Designing a minibinder against a flatworm acyl carrier protein

A methionine sits in the middle of this site, a greasy side chain on a helix crowded with glutamates and aspartates. It belongs to an acyl carrier protein from Platyhelminthes, the flatworms, and the binder facing it is a helical protein of 71 residues. Structures and outcomes here are all computed: a prediction, not a lab experiment, decides how each design fares.

Target sequence: MPSRSILFTHRSCRQINTLSFPFVPVNSFRQFSHGPPLTKPMIEDRVLLVLRLYDKVDGEKLNLKSELKKEFGLDSLDMVEVVMAMEEEFIFEIPDSDAQRFNTPLDIVQYICDKHDIYD

Starting binder: SEAEKERIIRLAAPVLRSAMRKARRRYPGISRSILSNAFRAALRVLRKGISISGIRRAERAFRRAVRRALQ

Here is the predicted structure of the unmutated complex.
């Protein structure tokens, strides 16, 4: 029955249990930096937050599938401004050919996930 | 007419995107806030008078705003 050896290979270094619950080390710089990988829900929240700043966007109706032009009346120049705000928020450049395809917040989220190799 | 305004706005978008792309190439490392402020200046010019000639005025306002910010 080889199933036991799997538990053996890795997590024993944390070992739960020995003792009272140990604190995670507080001074690990890695734990307090903003370097951890972005997750899809984090990107979703930030995209929606940026969009709620726009007067034309009704935050109560806004969701990932909202069609920004049709539902909120954004025109082509408003969409350029939205894309600029996303470039500022996520600190990267979005080529015009890619930006022209955005219609919903989900389109923007998926694009950002693809560029950062985020899979969930 | 409203249809004409919408067409002009659709024509203006690629012009202003191109202007921003050209500014990034001409001034590598230009801050995004400079580009954003210049775009908003151009947008204000266009929305005051949505016309084909307004597109050119907006593009000039964009370039002027970039130059002023970099002085």
């Amino acid at each position: 029955m080889p199933s036991r050896s799997i538990l053996f290979t890795h997590r024993s270094c944390r070992q739960i249990n020995t003792l009272s619950f140990p604190f995670v080390p507080v001074n690990s710089f890695r734990q307090f930096s903003h370097g951890p990988p972005l997750t899809k829900p984090m990107i979703e929240d930030r995209v929606l937050l940026v969009l709620r700043l726009y007067d034309k966007v009704d935050g109560e109706k806004l969701n990932l599938k909202s069609e920004l032009k049709k539902e909120f009346g954004l025109d082509s120049l408003d969409m350029v401004e939205v894309v600029m705000a996303m470039e500022e928020e996520f600190i990267f450049e979005i080529p015009d050919s890619d930006a022209q395809r955005f219609n919903t917040p989900l389109d923007i989220v998926q694009y950002i996930c693809d560029k950062h190799d985020i899979y969930d | 007419s409203e249809a004409e305004k919408e067409r002009i706005i659709r024509l203006a978008a690629p012009v202003l995107r191109s202007a921003m792309r050209k500014a990034r190439r001409r001034y590598p490392g230009i801050s995004r806030s400079i580009l954003s402020n210049a775009f908003r200046a151009a947008l204000r010019v266009l929305r005051k008078g949505i016309s084909i000639s307004g597109i050119r005025r907006a593009e000039r306002a964009f370039r002027r705003a970039v130059r002023r910010a970099l002085q």

That methionine is the target's M84, which forms a hydrophobic strip with L77 and V80. Around the strip lie the acidic D75, D78, E81, E87, E88, E93 and D96. The binder covers this surface with its first two helices, placing M20, F39 and L43 on the strip and several arginines near the acids.

Each candidate is made from the best design so far, the baseline, and compared with it. Swaps are always in the binder.

Candidate 1. With R17Y and F39P, the predicted effect is strongly negative. R17, in helix 1, normally rests on the target's V80 and D96, while F39, in helix 2, spans L77, V80, E81 and M84. The variant has no reliable placement on the target. Proline removes the aromatic ring and tends to disrupt helices, making it a plausible culprit, though the tyrosine may contribute.

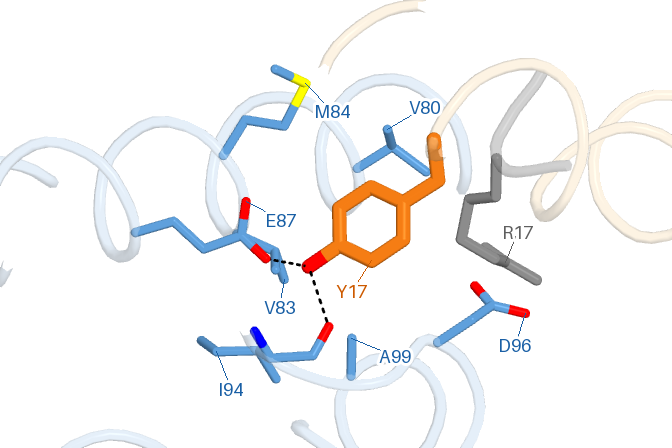
R17Y near the target's V80, M84 and D96, with the old side chain in gray, the new one in orange and target residues in blue, as in all the close-ups. Each close-up shows one of several predicted models, with close polar atoms joined by dashes; a bond that most other predictions lack is treated as absent in the text.

Candidate 2. F39M plus R47H comes out far behind in the prediction, again without a trustworthy pose. In the baseline, R47 of helix 2 forms salt bridges with the target's D75 and D78, despite the positive K56 nearby. Histidine is shorter and mostly uncharged, so it probably cannot replace those pairings, and methionine lacks the broad face of F39.

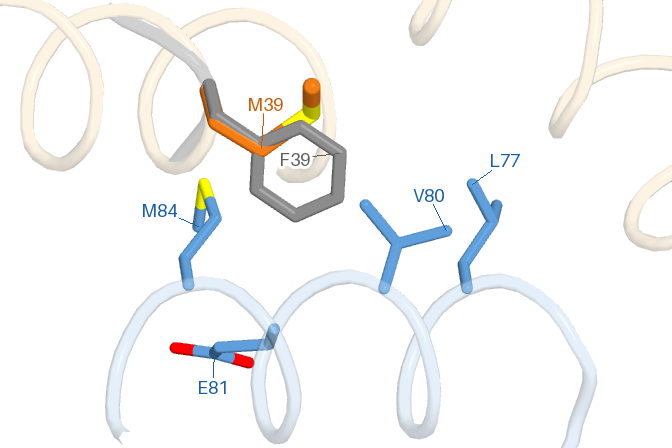
F39M beside target residues L77, V80, E81 and M84, with the variant laid onto the earlier design's pose.

Candidate 3. The pair R32K and R40Y, both in helix 2, is predicted to bind much worse. R32 lies against the target's E87 and E88, and R40 pairs with E81. No dependable complex emerges after the swaps. Lysine keeps the charge but not arginine's flat tip, while tyrosine gives up the charge altogether, and either could matter.

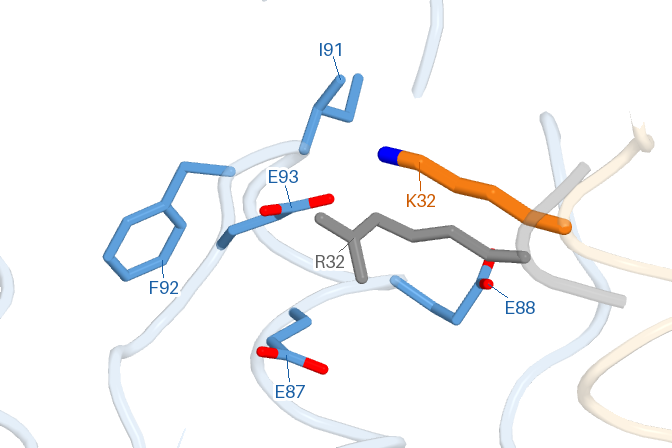
R32K with target residues E87, E88, I91, F92 and E93.

Candidate 4. R10K and A41Q leave the prediction essentially unchanged. In helix 1, arginine and lysine alike only graze the target's S76, and position 41 in helix 2 makes no lasting contact with either side chain. The starting design remains the baseline.

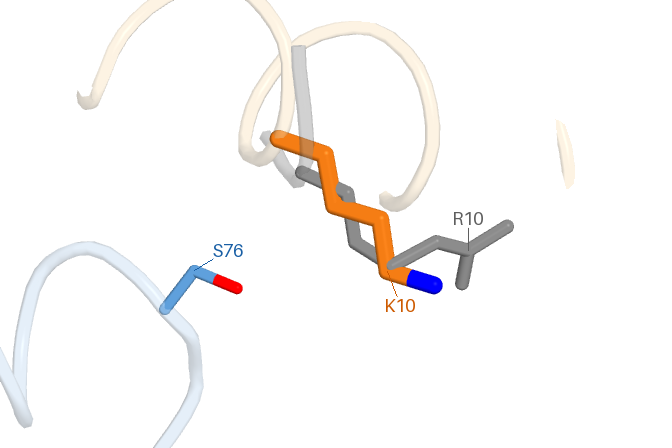
R10K next to the target's S76.

Candidate 5. M20I together with A69G is favored by the calculation. Isoleucine sits against the target's M84 as methionine did, while position 69, in helix 3, stays off the interface. The binder's R21 gains a salt bridge to E93 and R24 settles against E87, although R17 leaves D96 and S36 loses its hydrogen bond to E88. The stiffer isoleucine may seat helix 1 differently. Both swaps enter the baseline.

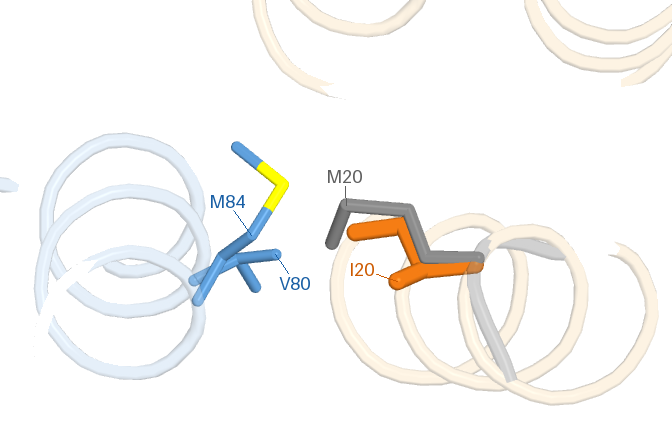
M20I by the target's V80 and M84, with the old binder laid onto the new pose.

Candidate 6. Adding E2K and reverting with I20M has a negative predicted effect. Position 2 is away from the target, and the restored methionine still meets M84. However, the binder's R24 no longer lies against E87, and R32 loses a salt bridge to E89. This supports isoleucine over methionine at position 20, though E2K keeps the comparison from being clean.

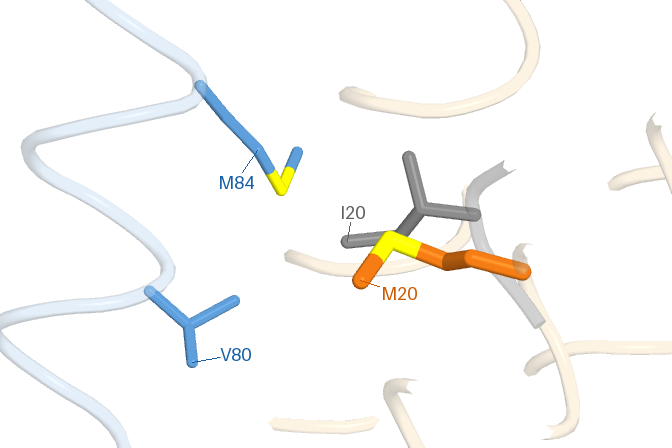
I20M facing the target's V80 and M84.

Candidate 7. R24Y with R47M is heavily disfavored by the calculation. The baseline's R24, in helix 1, forms salt bridges with the target's E87 and E88, while R47 holds D75 and D78 at the other end of the site. The variant finds no convincing pose, plausibly because neutral side chains leave the acids at both ends without these partners.

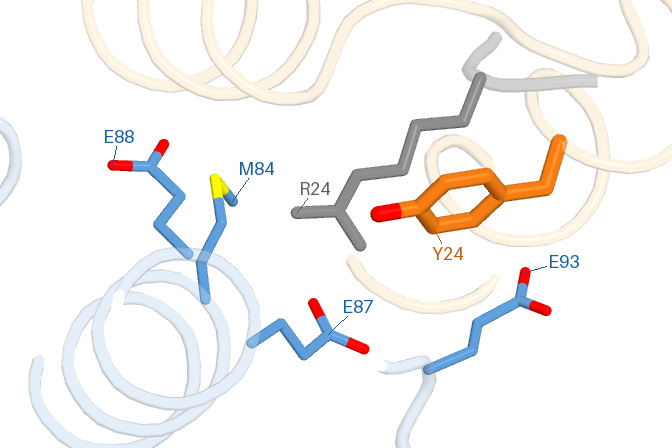
R24Y among target residues M84, E87, E88 and E93.

Candidate 8. Combining F39W and R40T puts the design far behind in the prediction. Tryptophan reaches the target's L77 and hydrogen bonds to E81 but loses M84, and threonine drops the E81 salt bridge. The whole binder shifts, bringing its S36 against the target's F8 and breaking its R25 away from E93. A bulkier ring and a missing charge could both unsettle helix 2.

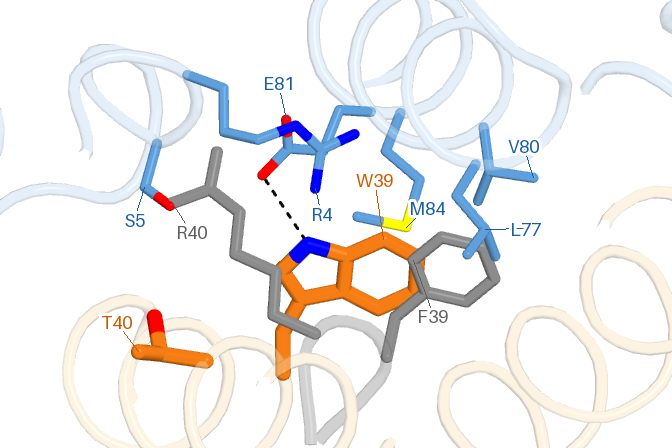
F39W and R40T with target residues including L77, V80, E81 and M84.

Candidate 9. For R21Y and F39M, predicted binding is much worse. R21, in helix 1, had salt bridges to the target's E93 and D96, whereas tyrosine makes no stable contact. M39 keeps V80 and M84 but no longer reaches E81. The binder's R24 moves from E88 toward E93, which apparently does not make up for the losses.

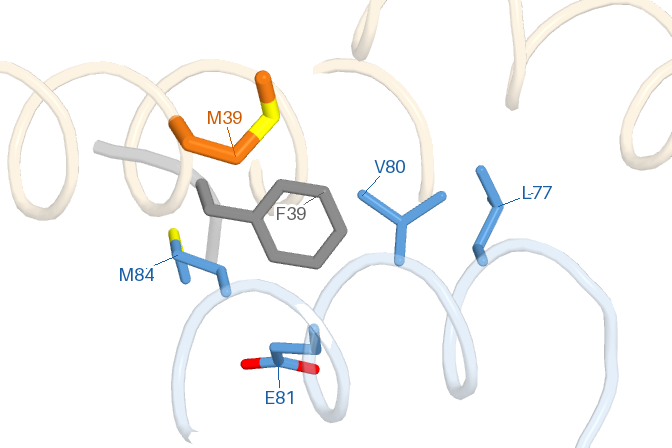
F39M against the target's L77, V80, E81 and M84.

Candidate 10. The swaps R10D and S36M come out ahead in the prediction. Where arginine only brushed the target's S76, aspartate accepts a hydrogen bond from it. In helix 2, the small S36 hardly reached E81 and M84, but methionine lies against M84 and A85, probably filling spare room beside the strip. Either swap could account for the gain, and both are carried forward.

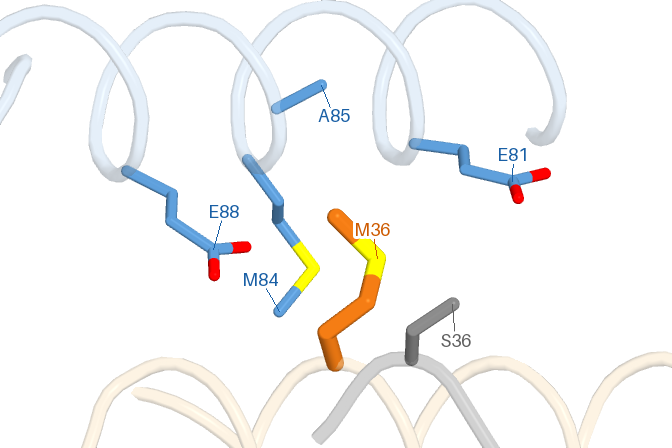
S36M with target residues E81, M84, A85 and E88.

Candidate 11. R21Q and F39H have a large negative predicted effect. Glutamine gives up the salt bridge to the target's D96 and only skims that region. Histidine still contacts V80, E81 and M84, but trades packing against L77 for a hydrogen bond to its backbone. A smaller, polar ring is probably a poorer cover for this greasy surface.

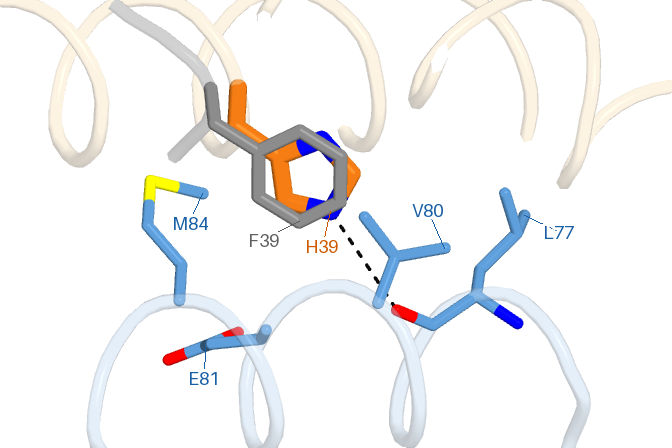
F39H beside the target's L77, V80, E81 and M84.

Candidate 12. A design with A13I, R32M and S33D is predicted to bind far worse. I13, in helix 1, adds the target's V80 to its S76 contact, but the binder's D10 loses its hydrogen bond, perhaps through crowding. M32 turns toward M84 and A85, abandoning E87 and the hydrogen bond to F92's backbone. D33 makes no steady contact, yet adds negative charge near an acidic surface.

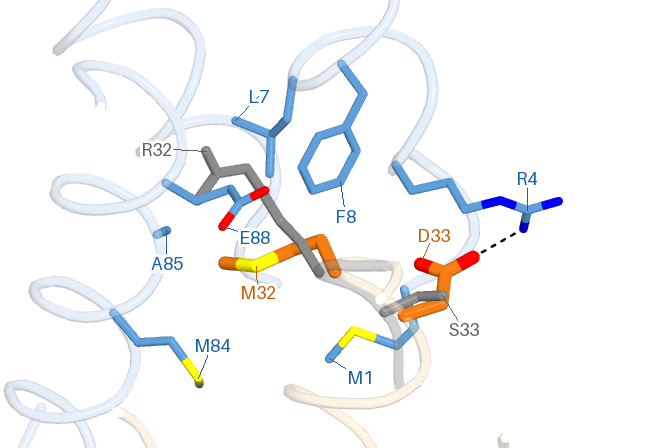
R32M and S33D near target residues including M84, A85 and E88, with the old binder laid onto the new pose.

Candidate 13. The calculation disfavors A13L, R21N and F39W together. Leucine contacts the target's L77 instead of S76, and the binder's D10 again loses its hydrogen bond, suggesting that position 13 has little room. N21 lets go of D96. Tryptophan keeps the contacts of F39 and adds a hydrogen bond to L77's backbone, so its contacts alone do not explain the decline.

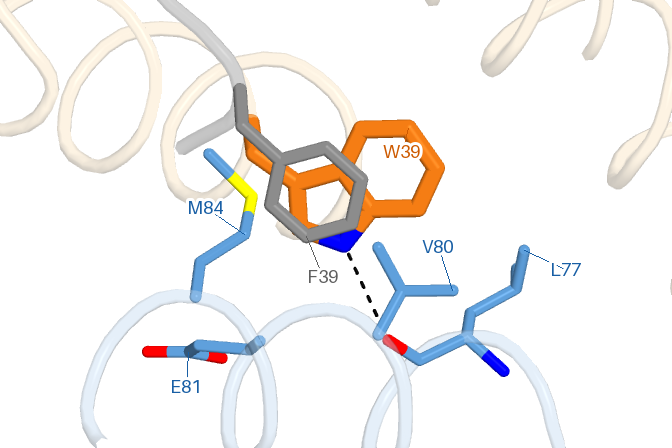
F39W with the target's L77, V80, E81 and M84.

Candidate 14. R21N, S33A and L43Y finish about level with the baseline in the prediction. This time N21 hydrogen bonds to the target's D96 in place of the salt bridge, while A33 gives up only a faint contact with E88. Y43, in helix 2, keeps L77 and adds a hydrogen bond to D78. Gains and losses may cancel, but R21 seems replaceable in this setting. The baseline stays.

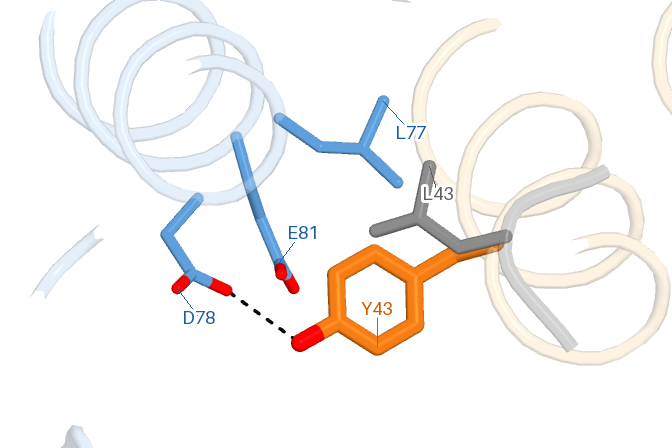
L43Y next to target residues L77, D78 and E81.

Candidate 15. With R17F and F39H, the design falls well behind in the prediction. F17 lies against the target's V80, V83, D96 and A99 but cannot keep arginine's salt bridge to D96. H39 again bonds to L77's backbone and now loses M84 too. New hydrophobic contact on helix 1 does not appear to offset these losses.

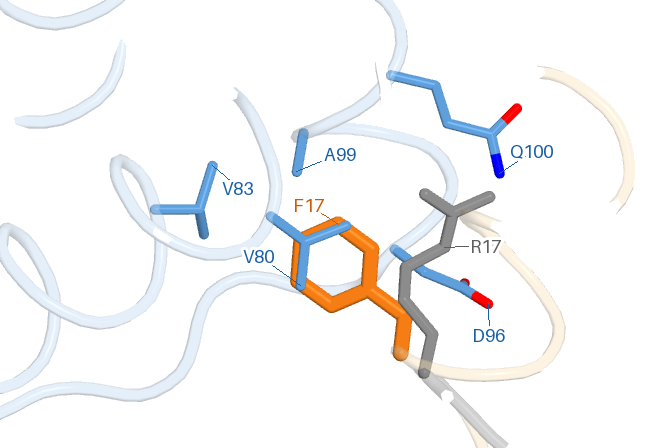
R17F among the target's V80, V83, D96, A99 and Q100.

Candidate 16. The predicted effect of R17Q, R40N and R47N is sharply negative. Q17 retains only the target's V80. The salt bridges from R40 to E81 and from R47 to D75 and D78 disappear, and the asparagines end up near the target's H10 and I6 instead. Removing so much positive charge at once probably weakens the attraction to the acidic rim.

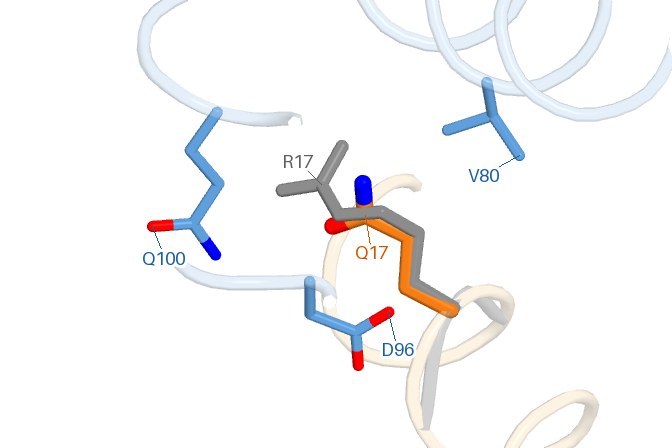
R17Q by target residues V80, D96 and Q100, with the old binder laid onto the new pose.

Candidate 17. L16I and M36N are strongly disfavored by the calculation. In helix 1, isoleucine makes firmer contact with the target's L77 than leucine did. The short, polar N36, however, loses A85 and scarcely reaches M84, and the binder's R32 slips from E87 and the F92 backbone. This fits the idea that position 36 benefits from a long hydrophobic side chain, though L16I may share the blame.

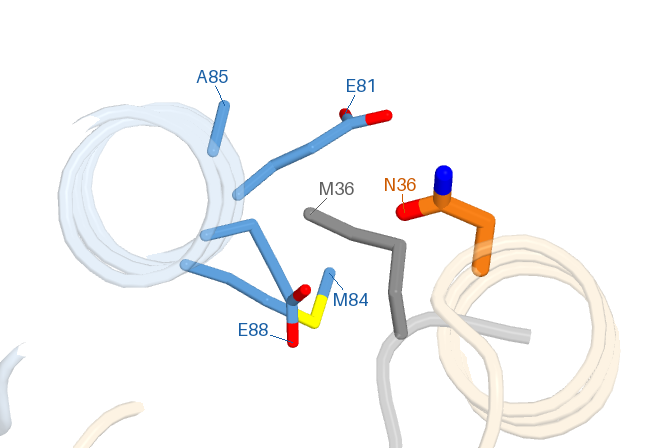
M36N facing the target's E81, M84, A85 and E88.

Candidate 18. Together, L16F, R17Q and I20K are predicted to bind better. Phenylalanine rests on the target's L77, which leucine hardly reached. Q17 stays against V80 and D96 without a salt bridge, and K20 supplies one to D96 while still lying across M84. Lysine's greasy stem and charged tip seem well suited to this boundary. The binder's M36 also extends to E81 and E88. The credit cannot be divided, and all three swaps are kept.

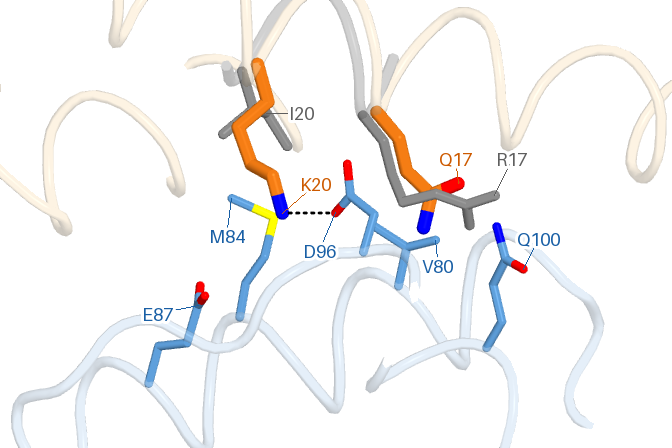
R17Q and I20K with target residues V80, M84, E87, D96 and Q100.

Candidate 18 is the best design overall. It differs from the start by R10D, L16F, R17Q, M20K, S36M and A69G, and is predicted to bind far better, with a confidently modelled interface.

Final binder: SEAEKERIIDLAAPVFQSAKRKARRRYPGISRSILMNAFRAALRVLRKGISISGIRRAERAFRRAVRRGLQ

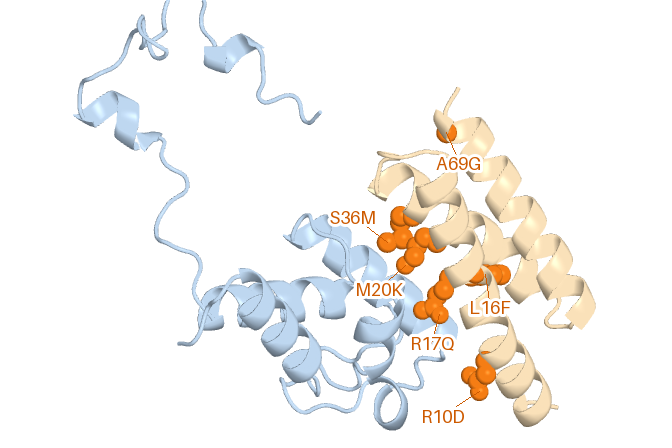
The final complex, with the target in pale blue, the binder in pale orange and side chains that differ from the start as orange spheres.

So what does this target want? Since swaps always came in groups, the lessons are inferences, but the predictions favor a hydrophobic center with positive charges around it. Over the target's L77, V80, M84 and A85, they favor phenylalanine at binder position 39 and methionine at 36, supported by F16 and L43. At position 20, isoleucine and then lysine appear in improved designs, with lysine serving both M84 and D96. Beside the target's S76, the preferred arrangement is a small A13 and a hydrogen bond from D10.

Around the rim, the predictions favor binder arginines at 24 for E87 and E93, at 32 for the stretch from E87 to F92, at 40 for E81, and at 47 for D75 and D78. Positions 17 and 21 look more flexible, accepting a neutral amide in designs where another positive side chain is available for D96.

The changes to avoid are those seen only in designs that fell behind in the prediction: replacing F39, removing any of those four rim arginines, enlarging A13, putting an aromatic ring at 17 or 21, or trading M36 for a short polar side chain.